Q: The target is a KTSC domain-containing protein from Terriglobia, possibly just one domain of it.

Target sequence: MKWLTLESRMLSAAAYDDSKRILYLRFRNTGHVYRYFDFPAADHQAFLSAQSRGRFFRYYIRDHFRYERMANLHAA

Starting binder: GSLSSSEEERIAERAFLRSARRFLRTVRRKARKYAPDDPEAKRTIRNYVRAVENKDEDAAVAYHQDLNYLLGKAEAQ

Predicted starting complex, target first:
Amino acid sequence: MKWLTLESRMLSAAAYDDSKRILYLRFRNTGHVYRYFDFPAADHQAFLSAQSRGRFFRYYIRDHFRYERMANLHAA
Amino acid sequence: GSLSSSEEERIAERAFLRSARRFLRTVRRKARKYAPDDPEAKRTIRNYVRAVENKDEDAAVAYHQDLNYLLGKAEAQ
Repeated sequence: MKWLTLESRMLSAAAYDDSKRILYLRFRNTGHVYRYFDFPAADHQAFLSAQSRGRFFRYYIRDHFRYERMANLHAA
Repeated sequence: GSLSSSEEERIAERAFLRSARRFLRTVRRKARKYAPDDPEAKRTIRNYVRAVENKDEDAAVAYHQDLNYLLGKAEAQ
């Protein structure tokens, strides 16, 4: 699993574990990392291709997947 | 009918503000009930309010996620 640095104002990095289907997102303003479970690979590809990753997060990720904040992780 | 790009932006901004006001009412109620003395929750609410006031949607989304986490955790205890 590799972390991609993003140029988004909202998200500084993302990673996807396709064997476990877990999306990891790091938020730029807070530095917090969240992981989203049962995240389909197709949705991961759509997220990467979205014109606005912030809107994609709001409409398709937030409130649609179980998640967990990862404790004390910085730039994992 | 057909909408201009400028009109679409104004509609989206109003929807964002309505959604933010609704979320904030819920968040303040939950914070008082479940996390009344949590300094992170208090700070995050202030940061969310500032982000919304500044129309900084990206920052607001980040704080919204934090509030969902903090208050969901507090409510579950």

A: Every structure and outcome discussed here comes from computation, not from measurement.

Q: The first step is Q65N, in the binder's third helix. What happens?

A: It ranks worse than the starting design. Gln65 rests against the target's Phe27 and Tyr34. The shorter Asn65 keeps Tyr34, adding a backbone hydrogen bond there, touches Phe57 and hydrogen-bonds to Tyr36, but it loses Phe27. Glutamine's extra reach may matter more than the new bonds.

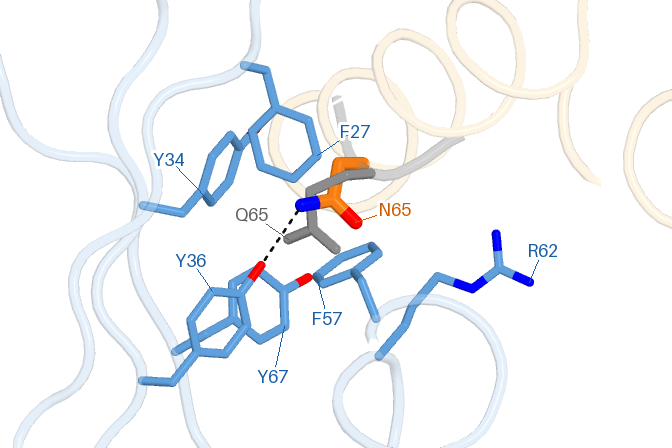
Q65N near the target's Phe27, Tyr34, Tyr36 and Phe57, with the old side chain in gray, the new one in orange and target residues in blue. Only one of the repeated predictions is pictured each time, with dashes for its possible hydrogen bonds; the text goes by what most predictions agree on, which may be fewer bonds.

Q: What about D66L, one residue along?

A: It ranks far worse. The binder's Asp66 hydrogen-bonds to the target's His32 and Tyr34 and forms a salt bridge with Arg69, all on strands. Leucine's side chain can do none of this, and the variant cannot be placed reliably on the target.

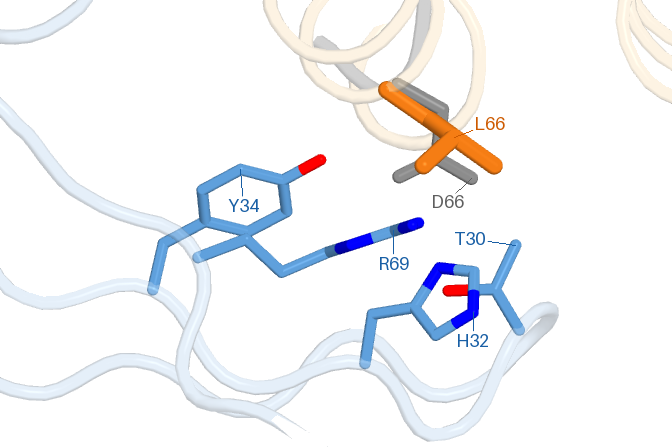
D66L laid onto the earlier design's pose, beside the target's His32, Tyr34 and Arg69.

Q: How does L70D, further along that helix, fare?

A: It underperforms in silico. The binder's Leu70 only grazes the target's Arg69, whereas Asp70 forms a salt bridge with it, and the binder's Gln65 gains a hydrogen bond to Tyr36. However, the bridge from the binder's Glu40 to Arg69 disappears, so the new acid seems merely to replace an existing partner.

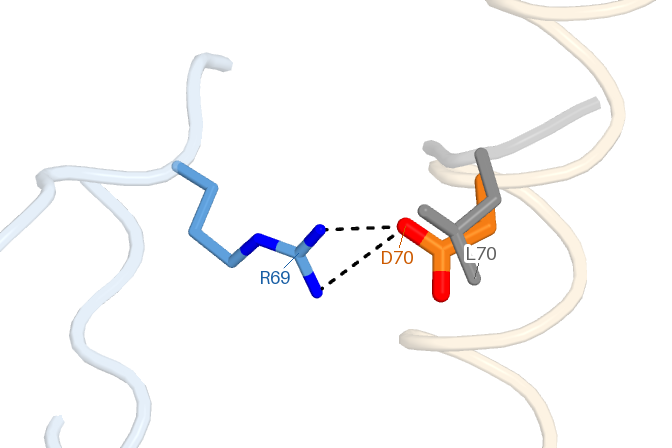
L70D beside the target's Arg69.

Q: And E57D, which shortens an acid in the third helix?

A: The ranking is essentially unchanged, and the incumbent stays. The binder's Glu57 forms a salt bridge with Arg58 on a target helix, which Asp57 hardly reaches. That bridge apparently contributes little.

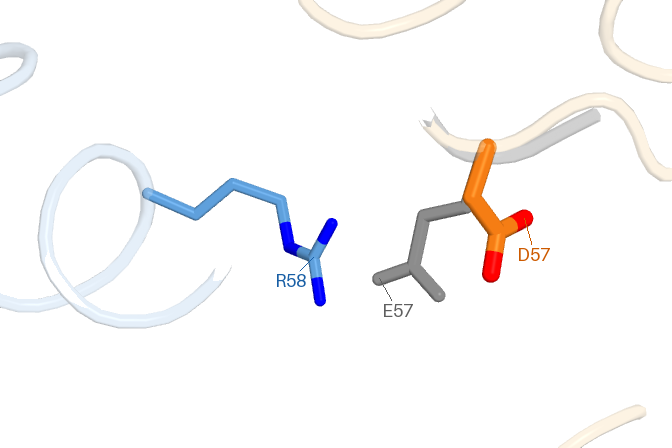
E57D beside the target's Arg58.

Q: What does Y69V do in the same helix?

A: It makes a poorer predicted binder. The binder's Tyr69 lies against the target's Tyr34, Tyr67 and Arg69, while valine reaches only Tyr34. Nearby, the binder's Gln65 and Asp66 gain backbone hydrogen bonds to Tyr34, but His64 loses its bond to the target's Arg62, and Gln65 trades Phe27 for Tyr67. A small branched side chain probably covers too little of this surface.

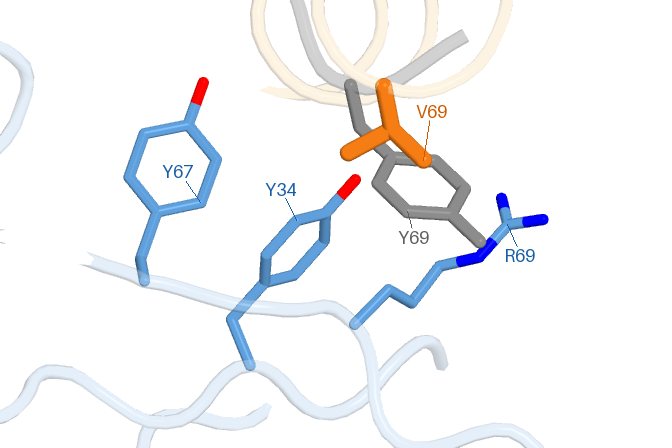
Y69V with the target's Tyr34, Tyr67 and Arg69.

Q: Next is D58S, earlier in that helix. How does it compare?

A: It ranks better and becomes the incumbent. Like Asp58, the binder's Ser58 sits against Arg9 and Met10 in a target loop, and its neighbor Glu57 now touches Met10 too. The aspartate has no salt bridge with Arg9 to lose, so a small neutral residue may simply fit more comfortably beside the nonpolar methionine.

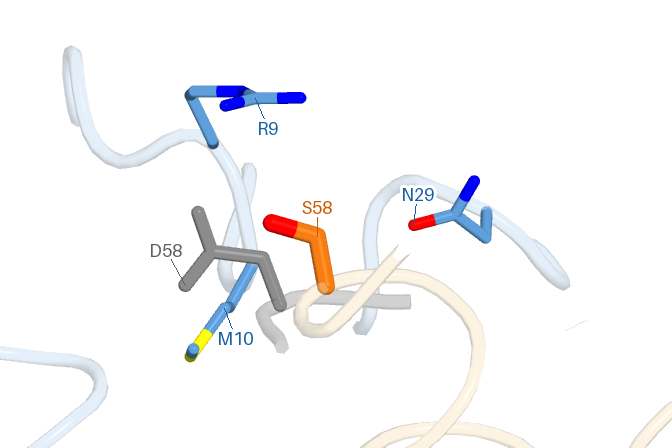
D58S with the target's Arg9, Met10 and Asn29.

Q: Does G1N, at the binder's N-terminus, change anything?

A: It ranks about level with the incumbent and is not kept. Neither glycine nor asparagine makes lasting contact with the target from this loop.

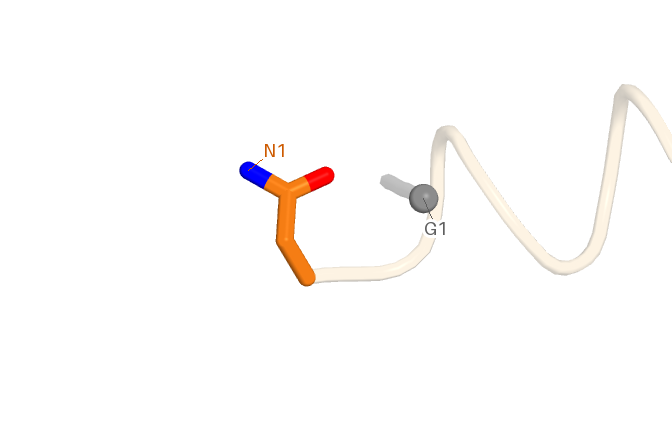
G1N with the old binder laid onto the new pose and no target residue near enough to draw.

Q: What does L70D do now that Ser58 is in place?

A: Again it is predicted to bind more weakly. Asp70 turns leucine's glancing contact with the target's Arg69 into a salt bridge, and again the binder's Glu40 loses its own. The binder's Gln65 gains a bond to Tyr36 and its Tyr69 touches Glu68, but Gln65 leaves Phe57 and Ser58 leaves Arg9. The repeat suggests that the acids compete for the arginine.

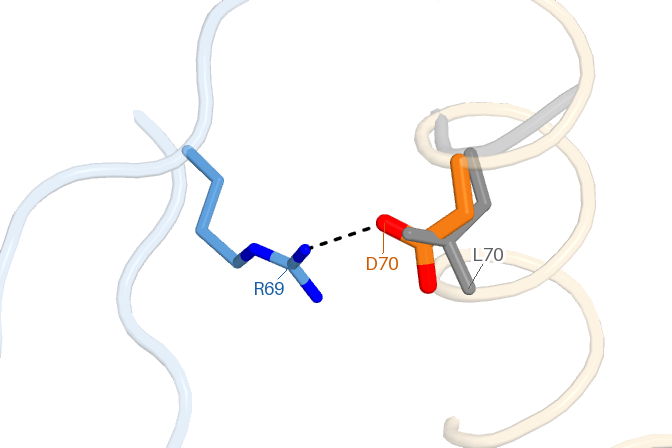
L70D next to the target's Arg69.

Q: How about E40R, in the binder's second helix?

A: This edit ranks worse. Glu40's salt bridge with the target's Arg69 gives way to positive charges sitting close together, which probably repel. Elsewhere the binder's Val61 picks up Phe27, while its Gln65 loses Phe57.

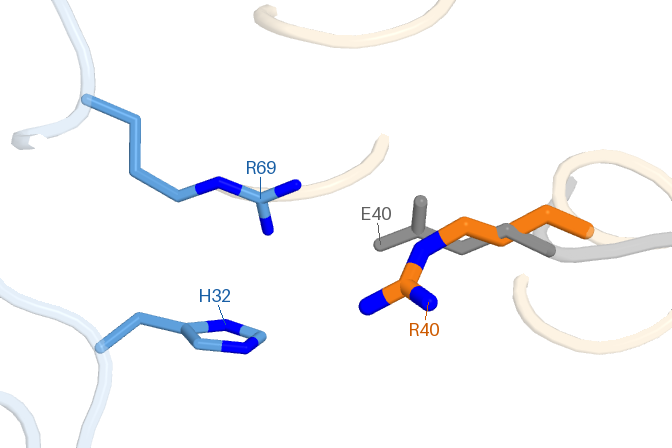
E40R with the target's His32 and Arg69.

Q: And E40W at the same position?

A: Tryptophan also underperforms in silico. It gives up the bridge to the target's Arg69 and finds no persistent contact in return. Since a neutral residue falls short too, losing the acid seems costly even without repulsion.

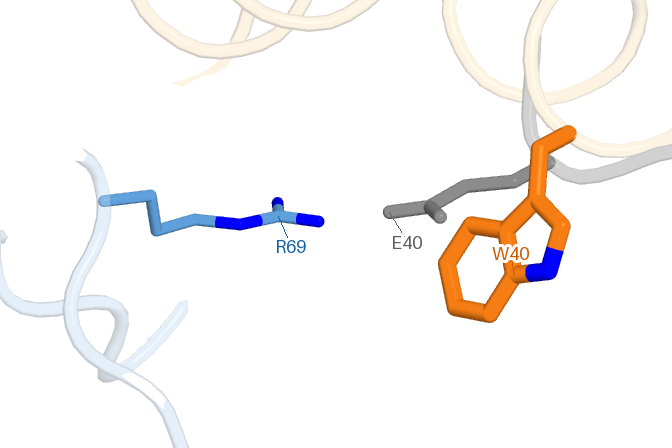
E40W near the target's Arg69.

Q: Back in the third helix, what comes of D66A?

A: It is a far poorer predicted binder. Alanine cannot make Asp66's side-chain bonds to the target's His32, Tyr34 and Arg69, and no dependable binding arrangement emerges. With a small replacement faring like leucine, the likely cause is the missing carboxylate and not crowding.

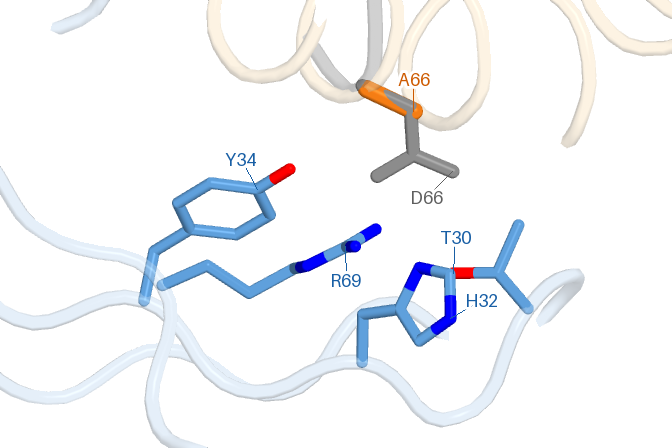
D66A laid onto the earlier design's pose, with the target's His32, Tyr34 and Arg69.

Q: Where does Y69Q land?

A: It ranks worse than the incumbent. Gln69 still touches the target's Tyr34, Tyr67 and Arg69, as tyrosine does, but a flexible amide probably covers them less well than a flat ring. Other binder contacts shift: Ser58 leaves Arg9 and bonds to Asn29, Val61 meets Phe27, and Gln65 loses Phe57 while gaining a backbone bond to Tyr34.

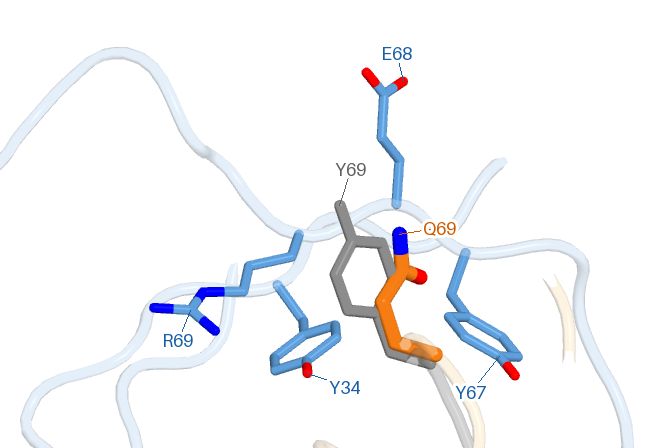
Y69Q with the target's Tyr34, Tyr67, Glu68 and Arg69.

Q: What about its neighbor in the helix, N68S?

A: It outperforms the incumbent in silico and is carried forward with Ser58. Asparagine and serine both make a backbone hydrogen bond with the target's Tyr67. The difference appears at the binder's Gln65, which gives up Phe57 but gains contact with Tyr67 and a hydrogen bond to Tyr36. The smaller residue may let the helix settle more favorably there.

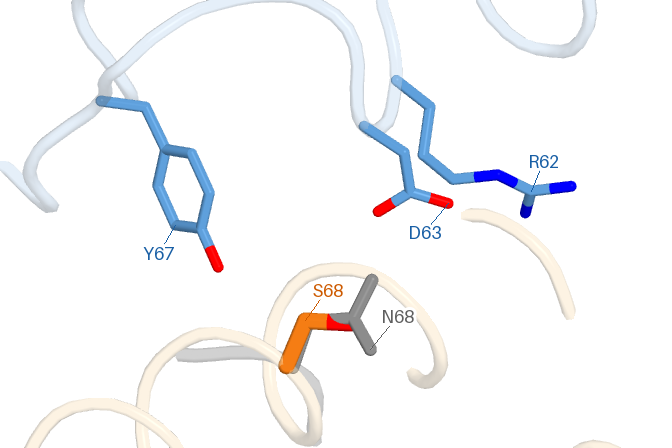
N68S with the target's Arg62, Asp63 and Tyr67.

Q: How does Y69Q do alongside Ser68?

A: Here it ranks far worse. Glutamine again keeps tyrosine's contacts with the target's Tyr34, Tyr67 and Arg69, and the binder's Val61 gains Phe27. But Ser68 loses its backbone bond to Tyr67, and Ser58 slips off Arg9. The ring may help seat this end of the helix.

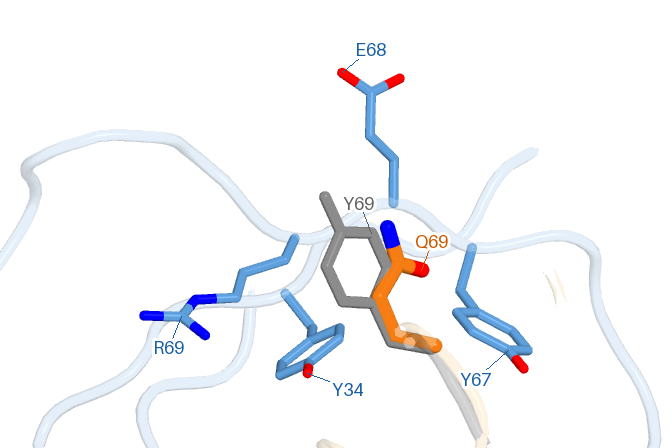
Y69Q among the target's Tyr34, Tyr67, Glu68 and Arg69.

Q: What follows from V61G, within the third helix?

A: It is predicted to bind more tightly and joins Ser58 and Ser68 in the incumbent. The binder's Val61 nestles against the target's Met10, Phe57 and Arg58, whereas Gly61 only brushes Met10 and Phe27. The contacts do not explain the gain, and glycine usually destabilizes a helix. Removing bulk might allow a closer approach, but that is conjecture.

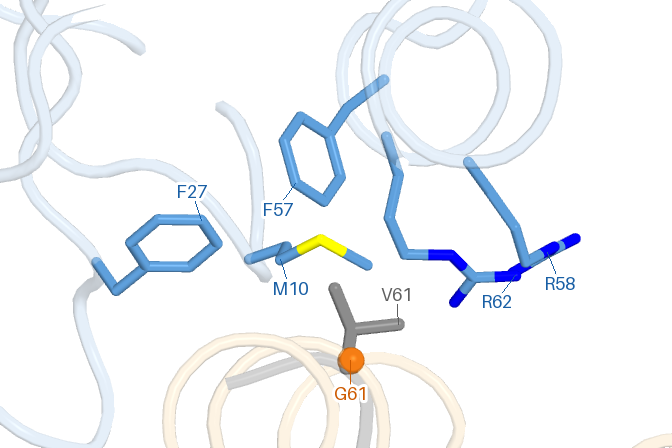
V61G with the target's Met10, Phe27, Phe57 and Arg58.

Q: And Y69K?

A: It is predicted to bind far more weakly. Lys69 retains tyrosine's contact and backbone bond with the target's Tyr67 and adds another bond to that backbone, but abandons Tyr34 and Arg69. The binder's Glu40 loses its salt bridge, Gln65 loses Phe27 and Ser58 loses Arg9. New bonds from the binder's Asp56 to Asn29 and from Ser58 to Met10's backbone do not compensate. Besides removing the ring, lysine brings a positive charge that probably suits the target's Arg69 poorly.

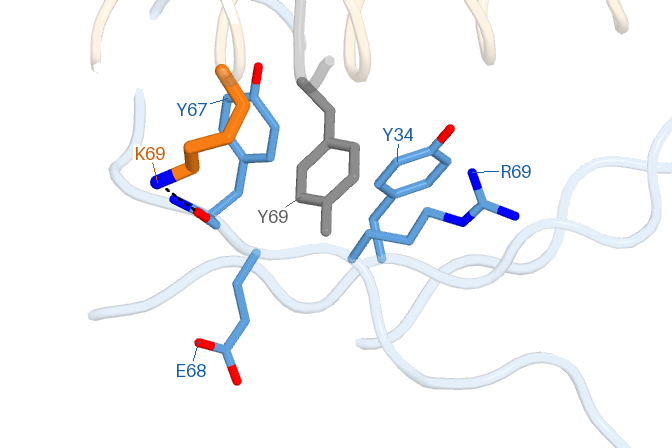
Y69K with the target's Tyr34, Tyr67, Glu68 and Arg69.

Q: How does Y69W compare?

A: It ranks about the same, so tyrosine stays. Trp69 covers the target's Tyr34, Tyr67 and Arg69 and extends to Glu68. The backbone bonds from binder positions 68 and 69 to Tyr67 disappear, while the binder's Asp66 gains one to Tyr34. Set beside valine, glutamine and lysine, this suggests that an aromatic ring is what counts.

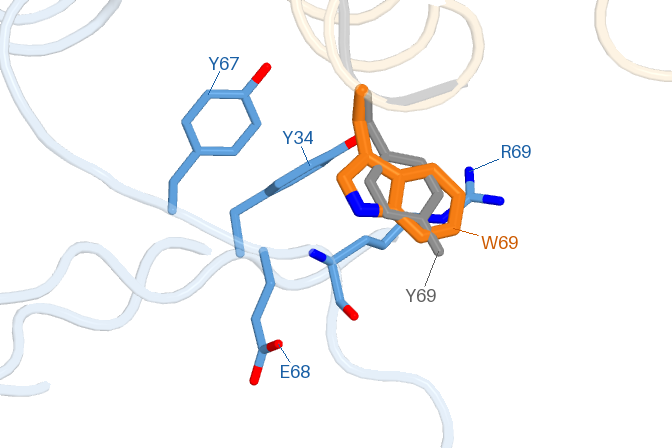
Y69W with the target's Tyr34, Tyr67, Glu68 and Arg69.

Q: What does S58M do?

A: It ranks worse and is dropped. The binder's Met58 keeps serine's contacts with the target's Arg9 and Met10 and also reaches Gly54. The extra contact does not pay, perhaps because this loop better accommodates a small side chain.

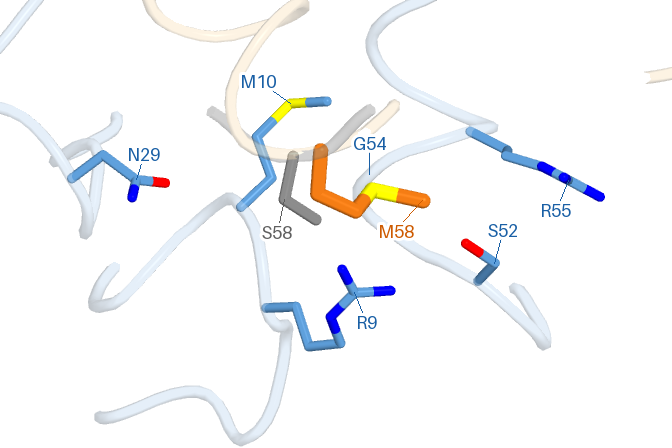
S58M with the target's Arg9, Met10, Asn29 and Gly54.

Q: Which design is best overall?

A: The one carrying D58S, V61G and N68S. It ranks far better than the start, and its interface is predicted with confidence.

Final binder: GSLSSSEEERIAERAFLRSARRFLRTVRRKARKYAPDDPEAKRTIRNYVRAVENKDESAAGAYHQDLSYLLGKAEAQ

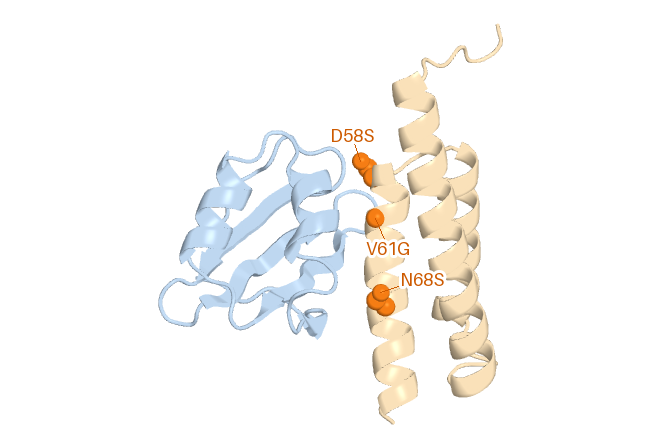
The whole final complex, with the target in pale blue, the binder in pale orange and side chains that differ from the start as orange spheres.

Q: So what does this target want from a binder?

A: The predictions favor a helix laid against the target's strands, anchored by Asp66 bonding to the target's His32, Tyr34 and Arg69. Binder position 69 calls for an aromatic ring, tyrosine or tryptophan, across the target's Tyr34, Tyr67 and Arg69. The binder's Gln65 does better than asparagine among the target's aromatic residues, and its Glu40 supplies another acid for Arg69. Small residues are preferred around these: serine at binder positions 58 and 68, and glycine at 61. Shortening the binder's Glu57 or changing its Gly1 to asparagine matters little.

The predictions argue against removing the acid at binder position 66 or 40, adding a competing one at 70, putting positive charge near the target's Arg69, replacing the ring at binder position 69 with a nonaromatic side chain, and adding bulk at 58.